Reading a Helical Surface: Binder Edits Against the Exodeoxyribonuclease 7 Small Subunit

The part of this target that the binder covers is a long helical surface, greasy along its middle and dotted with acidic residues. A partner therefore has two jobs: to bury oily side chains against the greasy stretch, and to place charge sensibly where the acids sit. The target is the small subunit of bacterial exodeoxyribonuclease 7, an enzyme that degrades single-stranded DNA. Everything said here about structure and binding comes from a computational model judging predicted complexes, and nothing was measured.

Target sequence: MTKPAKPNDLTFETSLGKLESIVKKLESGELTLEDSVKAFEEGVELAQFCSKKLEEAEKKVEILISKNGTLTKETFTA

Starting binder, an 80-residue minibinder: PSLIEEIVEAAEELAEKFEELRELIEELKETEDEEEEERTEEEIMAVMIKILRIMVKLFRLEEELLKEIAEGGGEEEASQ

Modelled complex:
């Protein structure tokens, strides 16, 4: 069955793919402004989810960078 | 241009597009003419598309950067 925990890679990549699909839907010109705003809001939520996943991965990578002796972390913390 | 420079540049563009969107929404509230309203709505939709495209670009760039660091960190020591 498909109840196991979802892999992080699947969650990020599928969310990004859905974001791209929303962009294509908006580009079609078939949506009213109201429906376009709803699609945009969904896209922003997906983007926030993607951003959170990347921040978690970035923190793990920062530990590796610090162990190599140079810190440039402030250029990465958006 | 490095991946980091591309990411910063795209993030700045994203912030600019959100400001443009806010301005267009304010303009829409003031519009009384149907032709101007329709034009402003089209501009809003175009800016929303740009915002989402920039977000996609940012996430792909950040993913590529993290992948490179995780795979090849030994060659690109940023020590010094």
């Amino acid at each position: 069955m498909t109840k196991p925990a979802k892999p992080n890679d699947l969650t990020f990549e599928t969310s990004l793919g859905k974001l791209e699909s929303i962009v294509k839907k908006l580009e079609s010109g078939e949506l009213t402004l109201e429906d376009s705003v709803k699609a945009f809001e969904e896209g922003v939520e997906l983007a926030q989810f993607c951003s959170k996943k990347l921040e978690e991965a970035e923190k793990k990578v920062e530990i590796l960078i610090s162990k190599n002796g140079t810190l440039t972390k402030e250029t990465f913390t958006a | 241009p490095s991946l980091i420079e591309e990411i910063v540049e795209a993030a700045e563009e994203l912030a600019e597009k959100f400001e443009e969107l806010r301005e267009l929404i304010e303009e829409l509230k003031e519009t009384e003419d149907e032709e101007e309203e329709e034009r402003t709505e089209e501009e809003i939709m175009a800016v929303m598309i740009k915002i989402l495209r920039i977000m996609v670009k940012l996430f792909r760039l950040e993913e590529e950067l993290l992948k490179e660091i995780a795979e090849g960190g030994g060659e690109e020591e940023a020590s010094q």

In the starting model, the binder's second helix does most of the work. Its M45 and M48 rest on the target's L33, S36, V37 and F40. Further along, L52 and V56 cover L19, V23 and L16, and F59 sits in a broad pocket lined by F12, L16, A47 and L54. Around this greasy core, R53 pairs with the target's E27 and R60 with E13 and E20, while the binder's E63 sits uncomfortably near E13, another acid. The first helix adds little beyond L21 against F40. Each candidate below is compared with the reference, meaning the best design so far.

1. The first candidate makes one edit, K to A at position 29, on the binder's first helix. It ranks level with the reference, which stays in place. K29 has no lasting contact with the target, and neither does A29. Removing a positive charge here probably matters little because the side chain lies away from the interface.

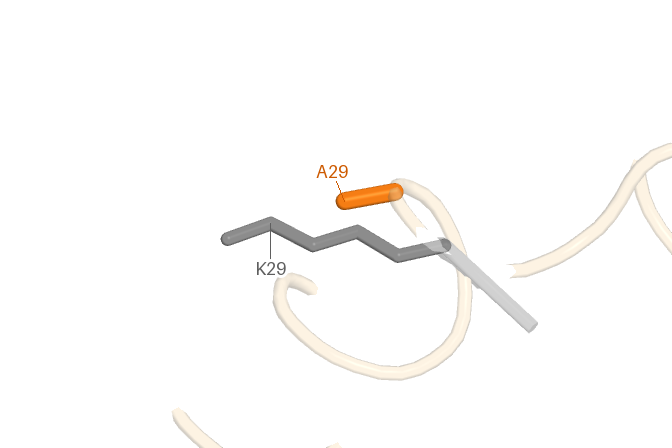
K to A at position 29, with the old side chain in gray and the new one in orange; no target residue, which would be blue, is close enough to be drawn. The close-ups each come from a single predicted structure, whose polar contacts are dashed; only those that persist from model to model count as bonds in the text.

2. Two edits come together on the second helix: E to K at position 41 and M to I at position 45. Predicted binding is essentially unchanged, so the reference stays. Residue 41 touches the target's L33 before and after, despite its reversed charge, and residue 45 keeps both L33 and S36. Isoleucine is as greasy as methionine, which likely explains why it serves equally well there.

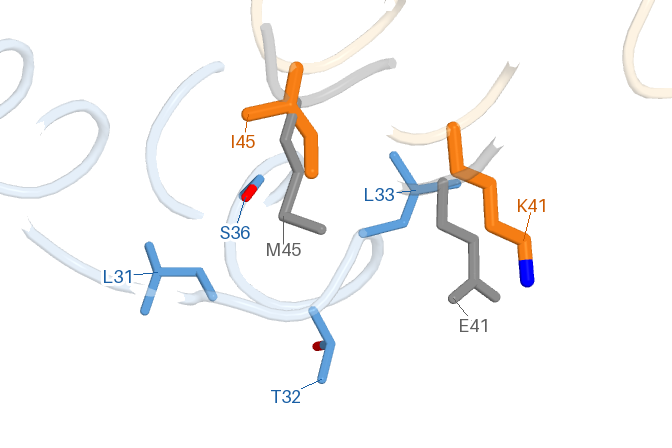
E to K at position 41 and M to I at position 45, near the target's L31, T32, L33 and S36.

3. This candidate changes three neighbors in the middle of the second helix: M to L at 48, L to F at 52 and M to Q at 55. It is predicted to bind more weakly, and the reference stays. The whole binder shifts in the model. L48 keeps F40 but loses S36 and V37, F52 trades L19 for L26, and Q55 only grazes A47. E41 and M45 also let go of L33. A polar glutamine probably suits greasy A47 poorly, but the three edits cannot be separated.

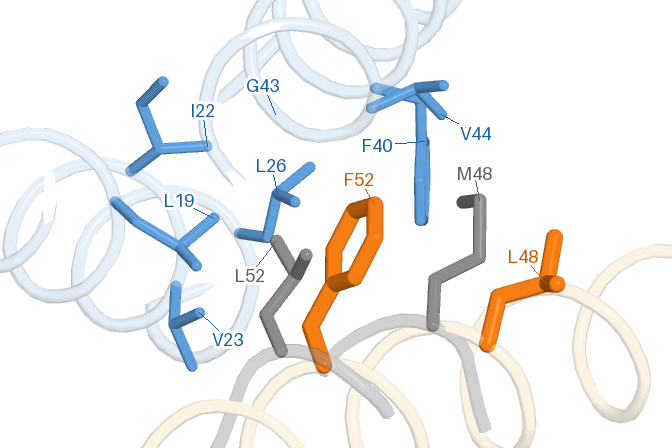
M to L at position 48 and L to F at position 52, with the target's L19, V23, L26, F40 and V44 among the residues drawn.

4. Here I becomes M at position 44, on the second helix at the interface's edge. The candidate ranks about even with the reference, which is kept. I44 only brushes the target's L33, and M44 loses even that. With so little contact to begin with, swapping one greasy side chain for another likely has little to act on.

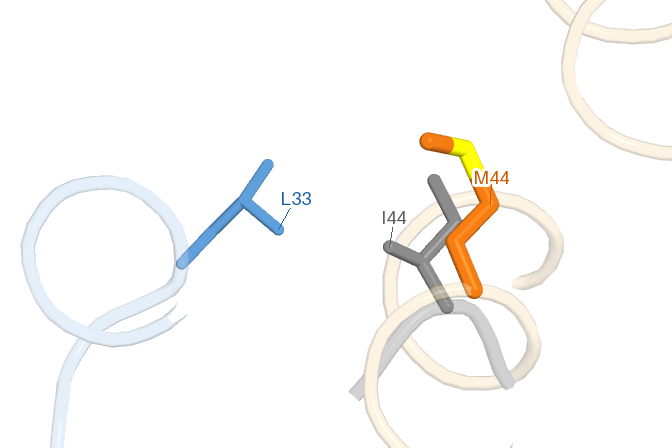
I to M at position 44, near the target's L33.

5. Three edits arrive at once: M to N at 48, F to W at 59, and S to D at 79 in the tail. The candidate ranks far lower, and the reference stands. In the reference, M48 covers S36, V37 and F40, F59 fills the pocket around F12, L16, A47 and L54, and S79 touches nothing. The model cannot place the new binder reliably, so its contacts can't be read. Polar asparagine on a greasy patch and bulky tryptophan in a filled pocket are both plausible culprits, but neither is isolated.

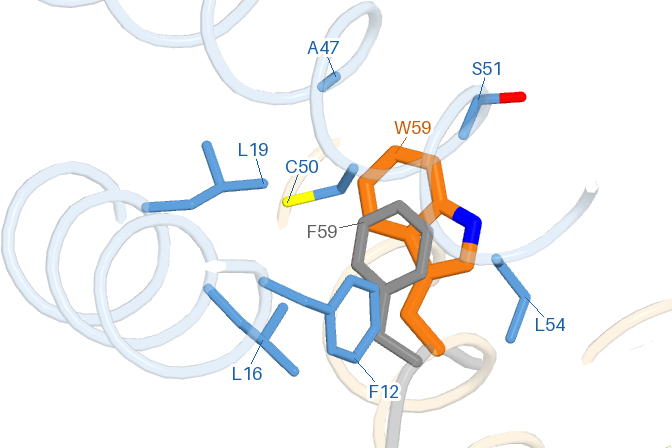
F to W at position 59, among the target's F12, L16, L19, A47, C50, S51 and L54.

6. Two phenylalanines go into the second helix, V to F at 56 and L to F at 65. This pair is predicted to weaken binding, so the reference is unchanged. F56 still reaches everything V56 did, namely L16, L19 and E20, and residue 65 has no lasting contact in either version. What disappears is the salt bridge from the binder's R60 to the target's E20. The larger ring at 56 may crowd that neighbor, though the pairing leaves this open.

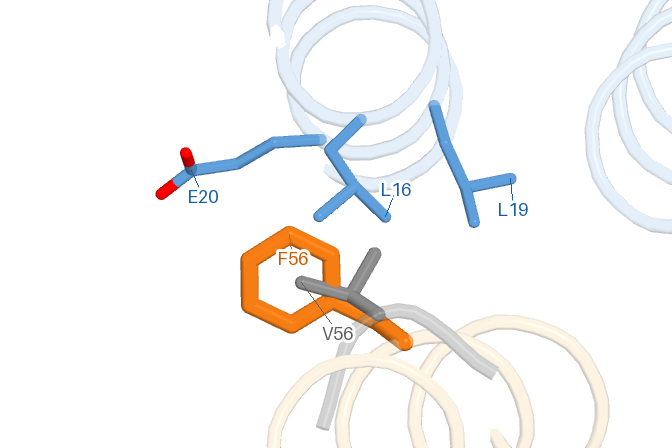
V to F at position 56, beside the target's L16, L19 and E20.

7. The next candidate carries L to K at position 52 and I to F at position 69, both on the second helix. It falls far below the reference, which remains. L52 sits on L19, V23, F40 and G43, while I69 merely skims V61 and I65. The new binder's placement is too uncertain to describe. A charged lysine amid such greasy neighbors is the likelier problem, although the second edit travels with it.

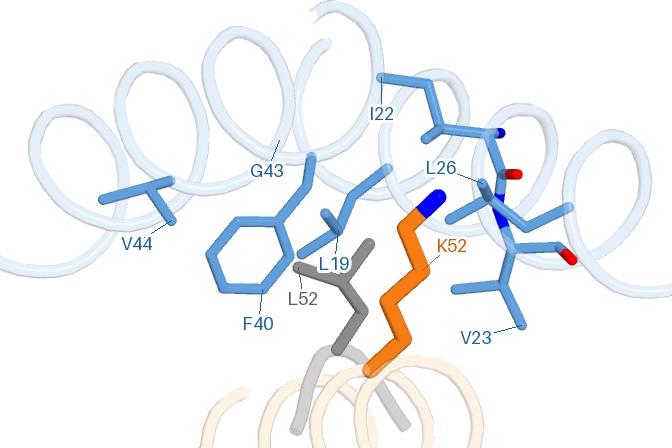
L to K at position 52, laid onto the earlier design's pose, with the target's L19, V23, L26, F40 and V44 among the residues drawn.

8. At the very end of the chain, Q becomes N at position 80. The outcome is a tie, and the reference carries on. Neither side chain has a lasting contact with the target. The two are also both polar and uncharged, so little change would be expected.

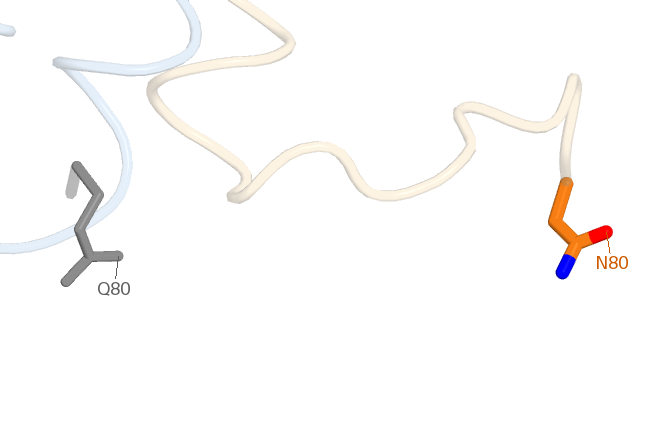
Q to N at position 80, with the old binder laid onto the new pose; no target residue is close enough to be drawn.

9. This candidate pairs M to D at position 45 with R to W at position 60, again on the second helix. It ranks lower, leaving the reference as it was. M45 had rested on L33 and S36, and R60 had bridged to E13 and E20 while lying against L16. No trustworthy placement emerges for the new side chains. The edits put a charge on a greasy contact and remove one facing two acids, and either could plausibly hurt.

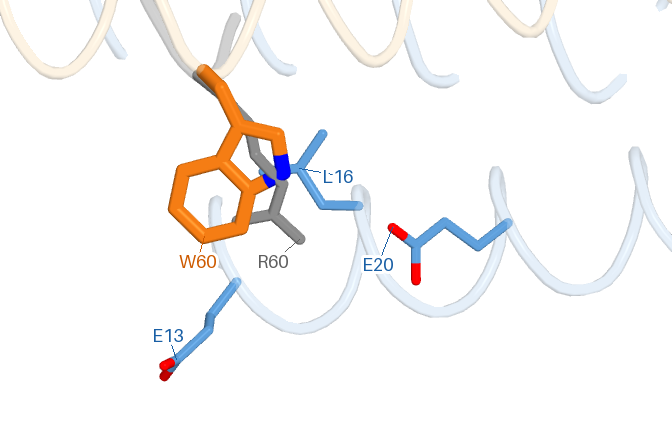
R to W at position 60, near the target's E13, L16 and E20.

10. A single edit returns to position 56, this time V to R. The candidate is predicted to bind more weakly than the reference, which holds. V56 touches L16, L19 and E20, and the model is unsure where R56 goes. Although an acid is nearby, a charged side chain probably pays too much for displacing a greasy one against two leucines. Because this edit stands alone, the loss belongs to it.

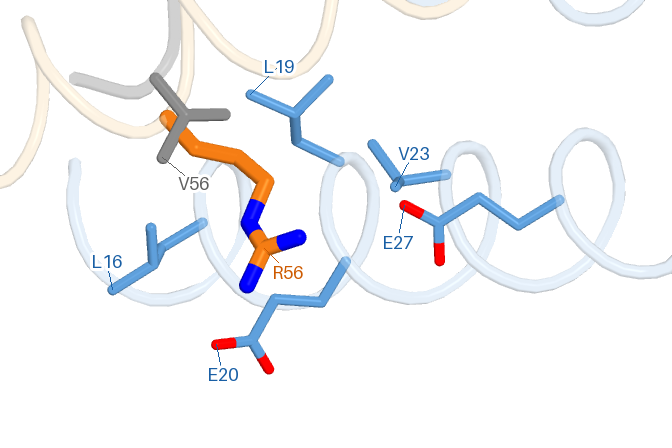
V to R at position 56, near the target's L16, L19, E20, V23 and E27.

11. Three aromatic residues enter together: R to Y at 53, V to Y at 56 and E to F at 63. The result ranks lower, and the reference is retained. Y53 loses the salt bridge to E27 and hardly meets V23, while Y56 keeps L16 and L19 but not E20. F63 holds F12 and adds L54, yet R60 loses its bridge to E20. Fewer charge pairs with the acidic residues may outweigh the extra greasy contact, with the blame shared among the edits.

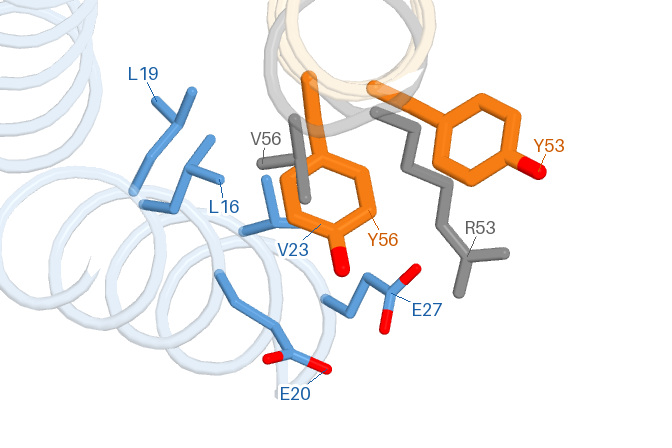
R to Y at position 53 and V to Y at position 56, near the target's L16, L19, E20, V23 and E27.

12. Three isoleucines come in along the second helix: M to I at 45, V to I at 56 and L to I at 66. This candidate is predicted to bind more tightly and becomes the new reference. I45 keeps L33 and S36, I56 keeps L16, L19 and E20, and I66 keeps L54 and E58 while adding A57. M48 loses V37. The contacts barely change, so they explain the gain only partly, and no single isoleucine can claim it.

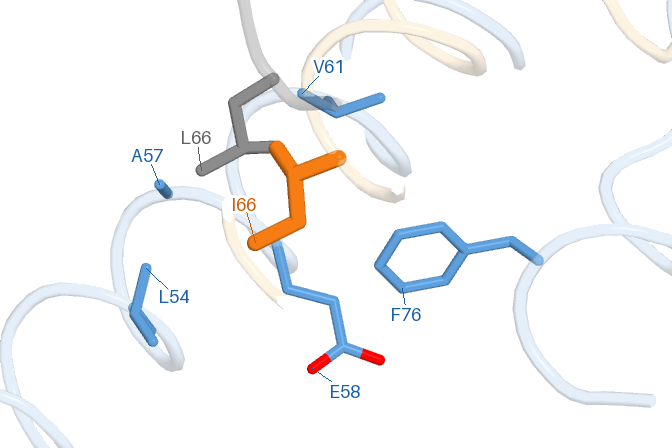
L to I at position 66, near the target's L54, A57, E58, V61 and F76.

13. Position 45 is trimmed by one step, from I to V. The candidate is predicted to bind about as well as the reference, which is not replaced. V45 only skims L33 and S36, now with L26 as well, and neighboring M48 regains V37 but gives up S36. Valine is smaller but still greasy, which may be why the looser fit costs so little.

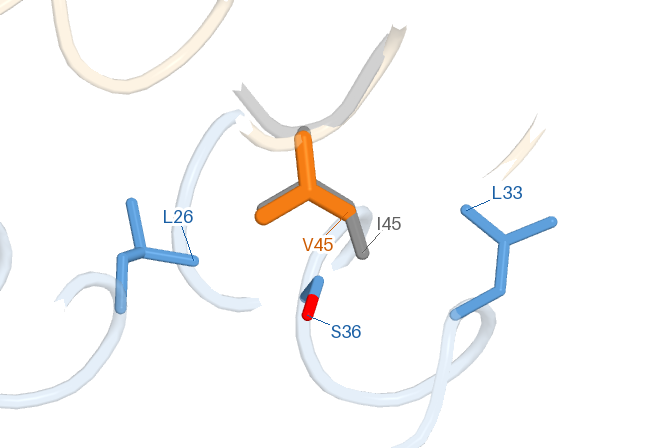
I to V at position 45, near the target's L26, L33 and S36.

14. One edit falls on each helix: I to F at position 25 and E to K at position 63. Together they are predicted to strengthen binding, and this candidate takes over as the reference. F25 just reaches V37, where I25 had no lasting contact. K63 stays against F12, and the clash of like charges with E13 is gone. Elsewhere I44 gains L33 and M48 gains V37, while I69 loses V61. Replacing a negative charge beside an acid with a positive one is a likely contributor, but the edits aren't tested apart.

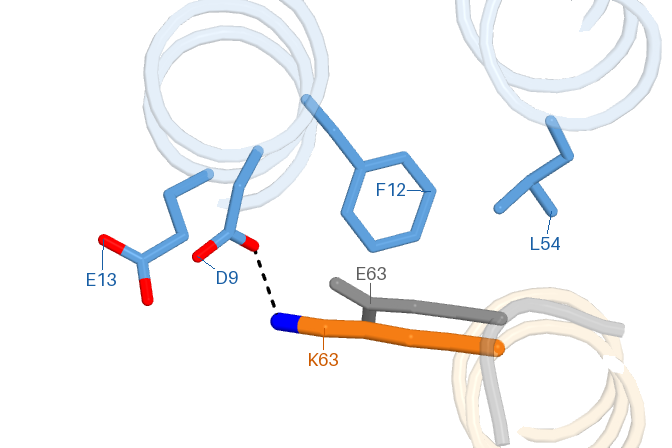
E to K at position 63, near the target's D9, F12, E13 and L54.

15. Now R becomes K at position 53. Predicted binding does not move noticeably, and the reference stays. K53 keeps both the contact with V23 and the salt bridge to E27, and I69 recovers V61. Both side chains are long and positively charged, so the swap probably preserves what matters.

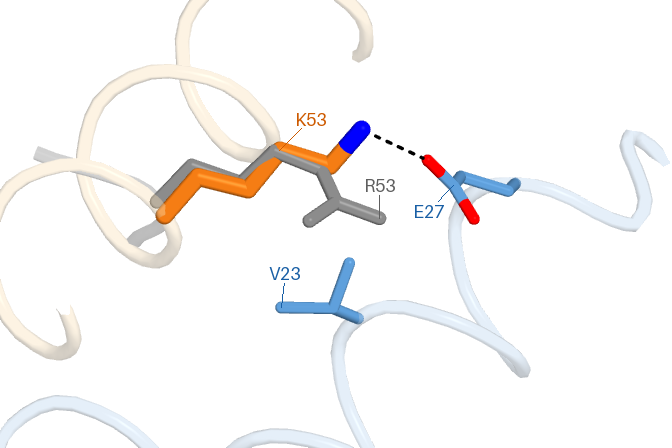
R to K at position 53, near the target's V23 and E27.

16. Two adjacent residues change, L to F at 52 and R to V at 53. The candidate draws level with the reference without displacing it. F52 keeps V23, F40 and G43 and adds L19, I22 and L26. V53 loses the bridge to E27 and only brushes V23, and F59 lets go of L19. Added greasy contact may offset the lost charge pair, though the combined result can't show that.

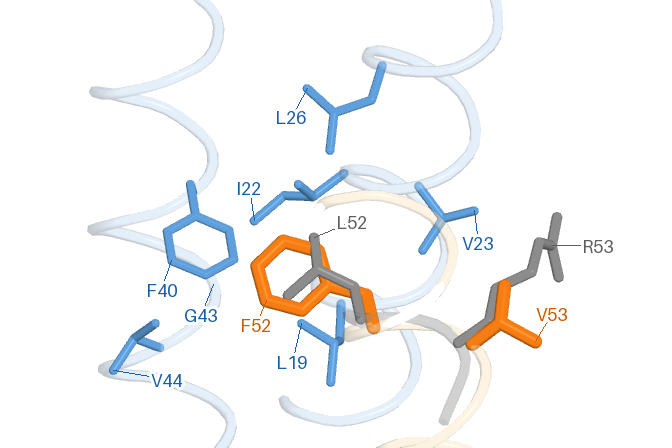
L to F at position 52 and R to V at position 53, with the target's L19, V23, L26, F40 and V44 among the residues drawn.

17. A lone edit shrinks the large residue at position 59, F to L. It is predicted to bind more tightly and becomes the reference. L59 keeps F12, L16, A47, C50 and S51 but gives up L19 and L54. Its neighbors take up those two: L52 reaches L19 and K63 reaches L54, while M55 gains V44. E62 loses L54 and I66 loses A57. A smaller greasy side chain probably leaves the neighbors room to settle.

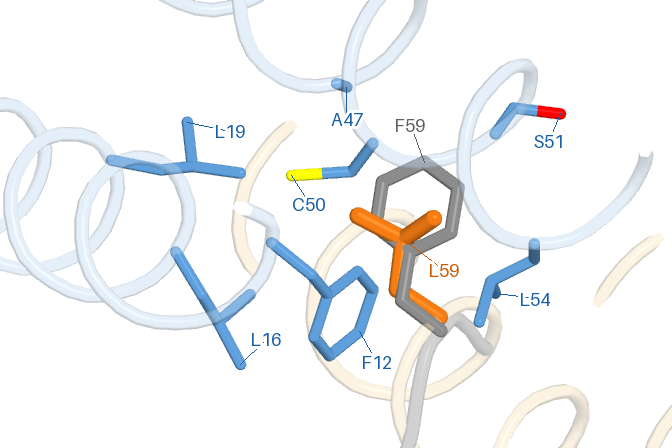
F to L at position 59, among the target's F12, L16, L19, A47, C50, S51 and L54.

18. This candidate combines T to Q at position 31, in the loop between the helices, with E to K at position 62. It ranks alongside the reference, which is kept. Residue 31 has no lasting contact either way. E62 lightly touches S51 and L54, K62 only L54, and I69 regains V61. Reversing a charge likely matters little where contact is this slight.

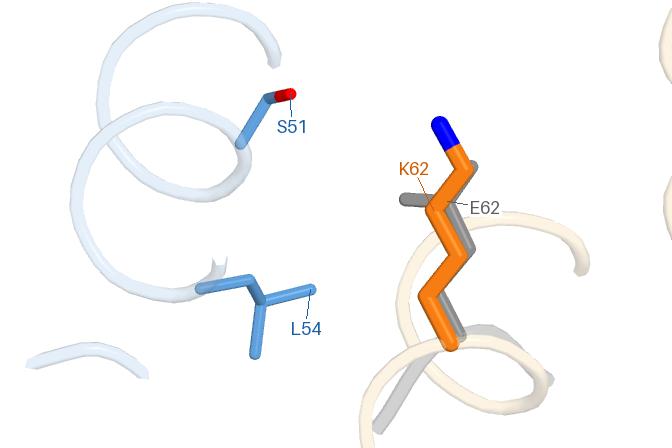
E to K at position 62, near the target's S51 and L54.

19. Three scattered edits come together: V to A at 8 on the first helix, K to A at 67 on the second, and G to N at 72 in the tail. Predicted binding stays about the same, so the reference is unchanged. None of the three positions has a lasting contact before or after, which is probably why the changes go unnoticed.

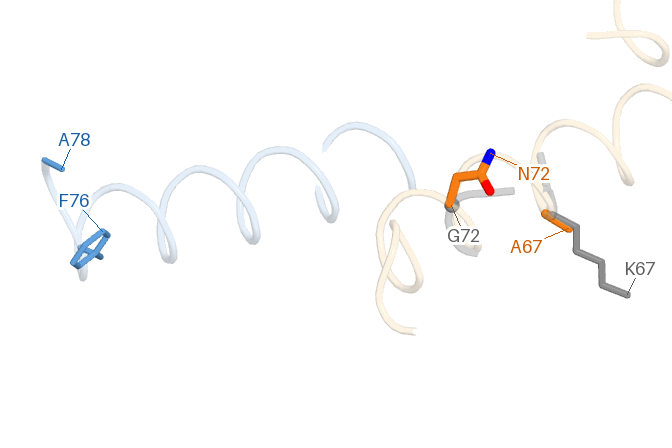
K to A at position 67 and G to N at position 72, near the target's F76 and A78.

The best design overall is therefore the one from trial 17, predicted to bind far more tightly than the starting binder. It carries F25, I45, I56, L59, K63 and I66.

Final sequence: PSLIEEIVEAAEELAEKFEELRELFEELKETEDEEEEERTEEEIIAVMIKILRIMIKLLRLEKELIKEIAEGGGEEEASQ

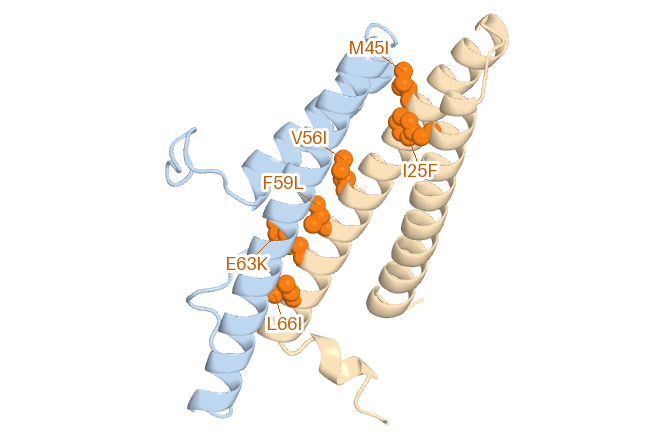
The whole final complex, with the target in pale blue, the binder in pale orange and the side chains that differ from the start as orange spheres.

What this target wants from a binder, as far as these predictions go, is one helix with a continuous greasy face. Positions 45, 48, 52, 56, 59 and 66 carry it. Position 45 accepts methionine, isoleucine or valine against L33 and S36. Position 56 favors a compact, branched greasy residue against L16 and L19: arginine alone weakens predicted binding, and phenylalanine and tyrosine appear only in weaker candidates, though always with other edits. At 59, leucine is favored over phenylalanine, the clearest single gain. At 52, leucine is the safe choice; phenylalanine gave mixed results in company, and lysine appeared in a candidate that fell sharply. Methionine at 48 was never bettered, but its replacements were never tested alone.

Around that face, the target's acids favor positive or neutral partners. Lysine at 63 lies near E13, and in the final model it forms a salt bridge there, though its benefit was seen only together with F25. Arginine at 60 pairs with E20, and the one candidate that removed it ranked lower, alongside another edit. At 53, arginine and lysine are interchangeable, and losing the bridge to E27 was tolerated once, so that pair looks helpful rather than essential.

The predictions advise against polar or charged residues in the middle of the greasy face, oversized rings at 56 and 59, and negative charge beside E13. Positions that never touch the target, such as 29 and 80, offer little to gain in predicted binding.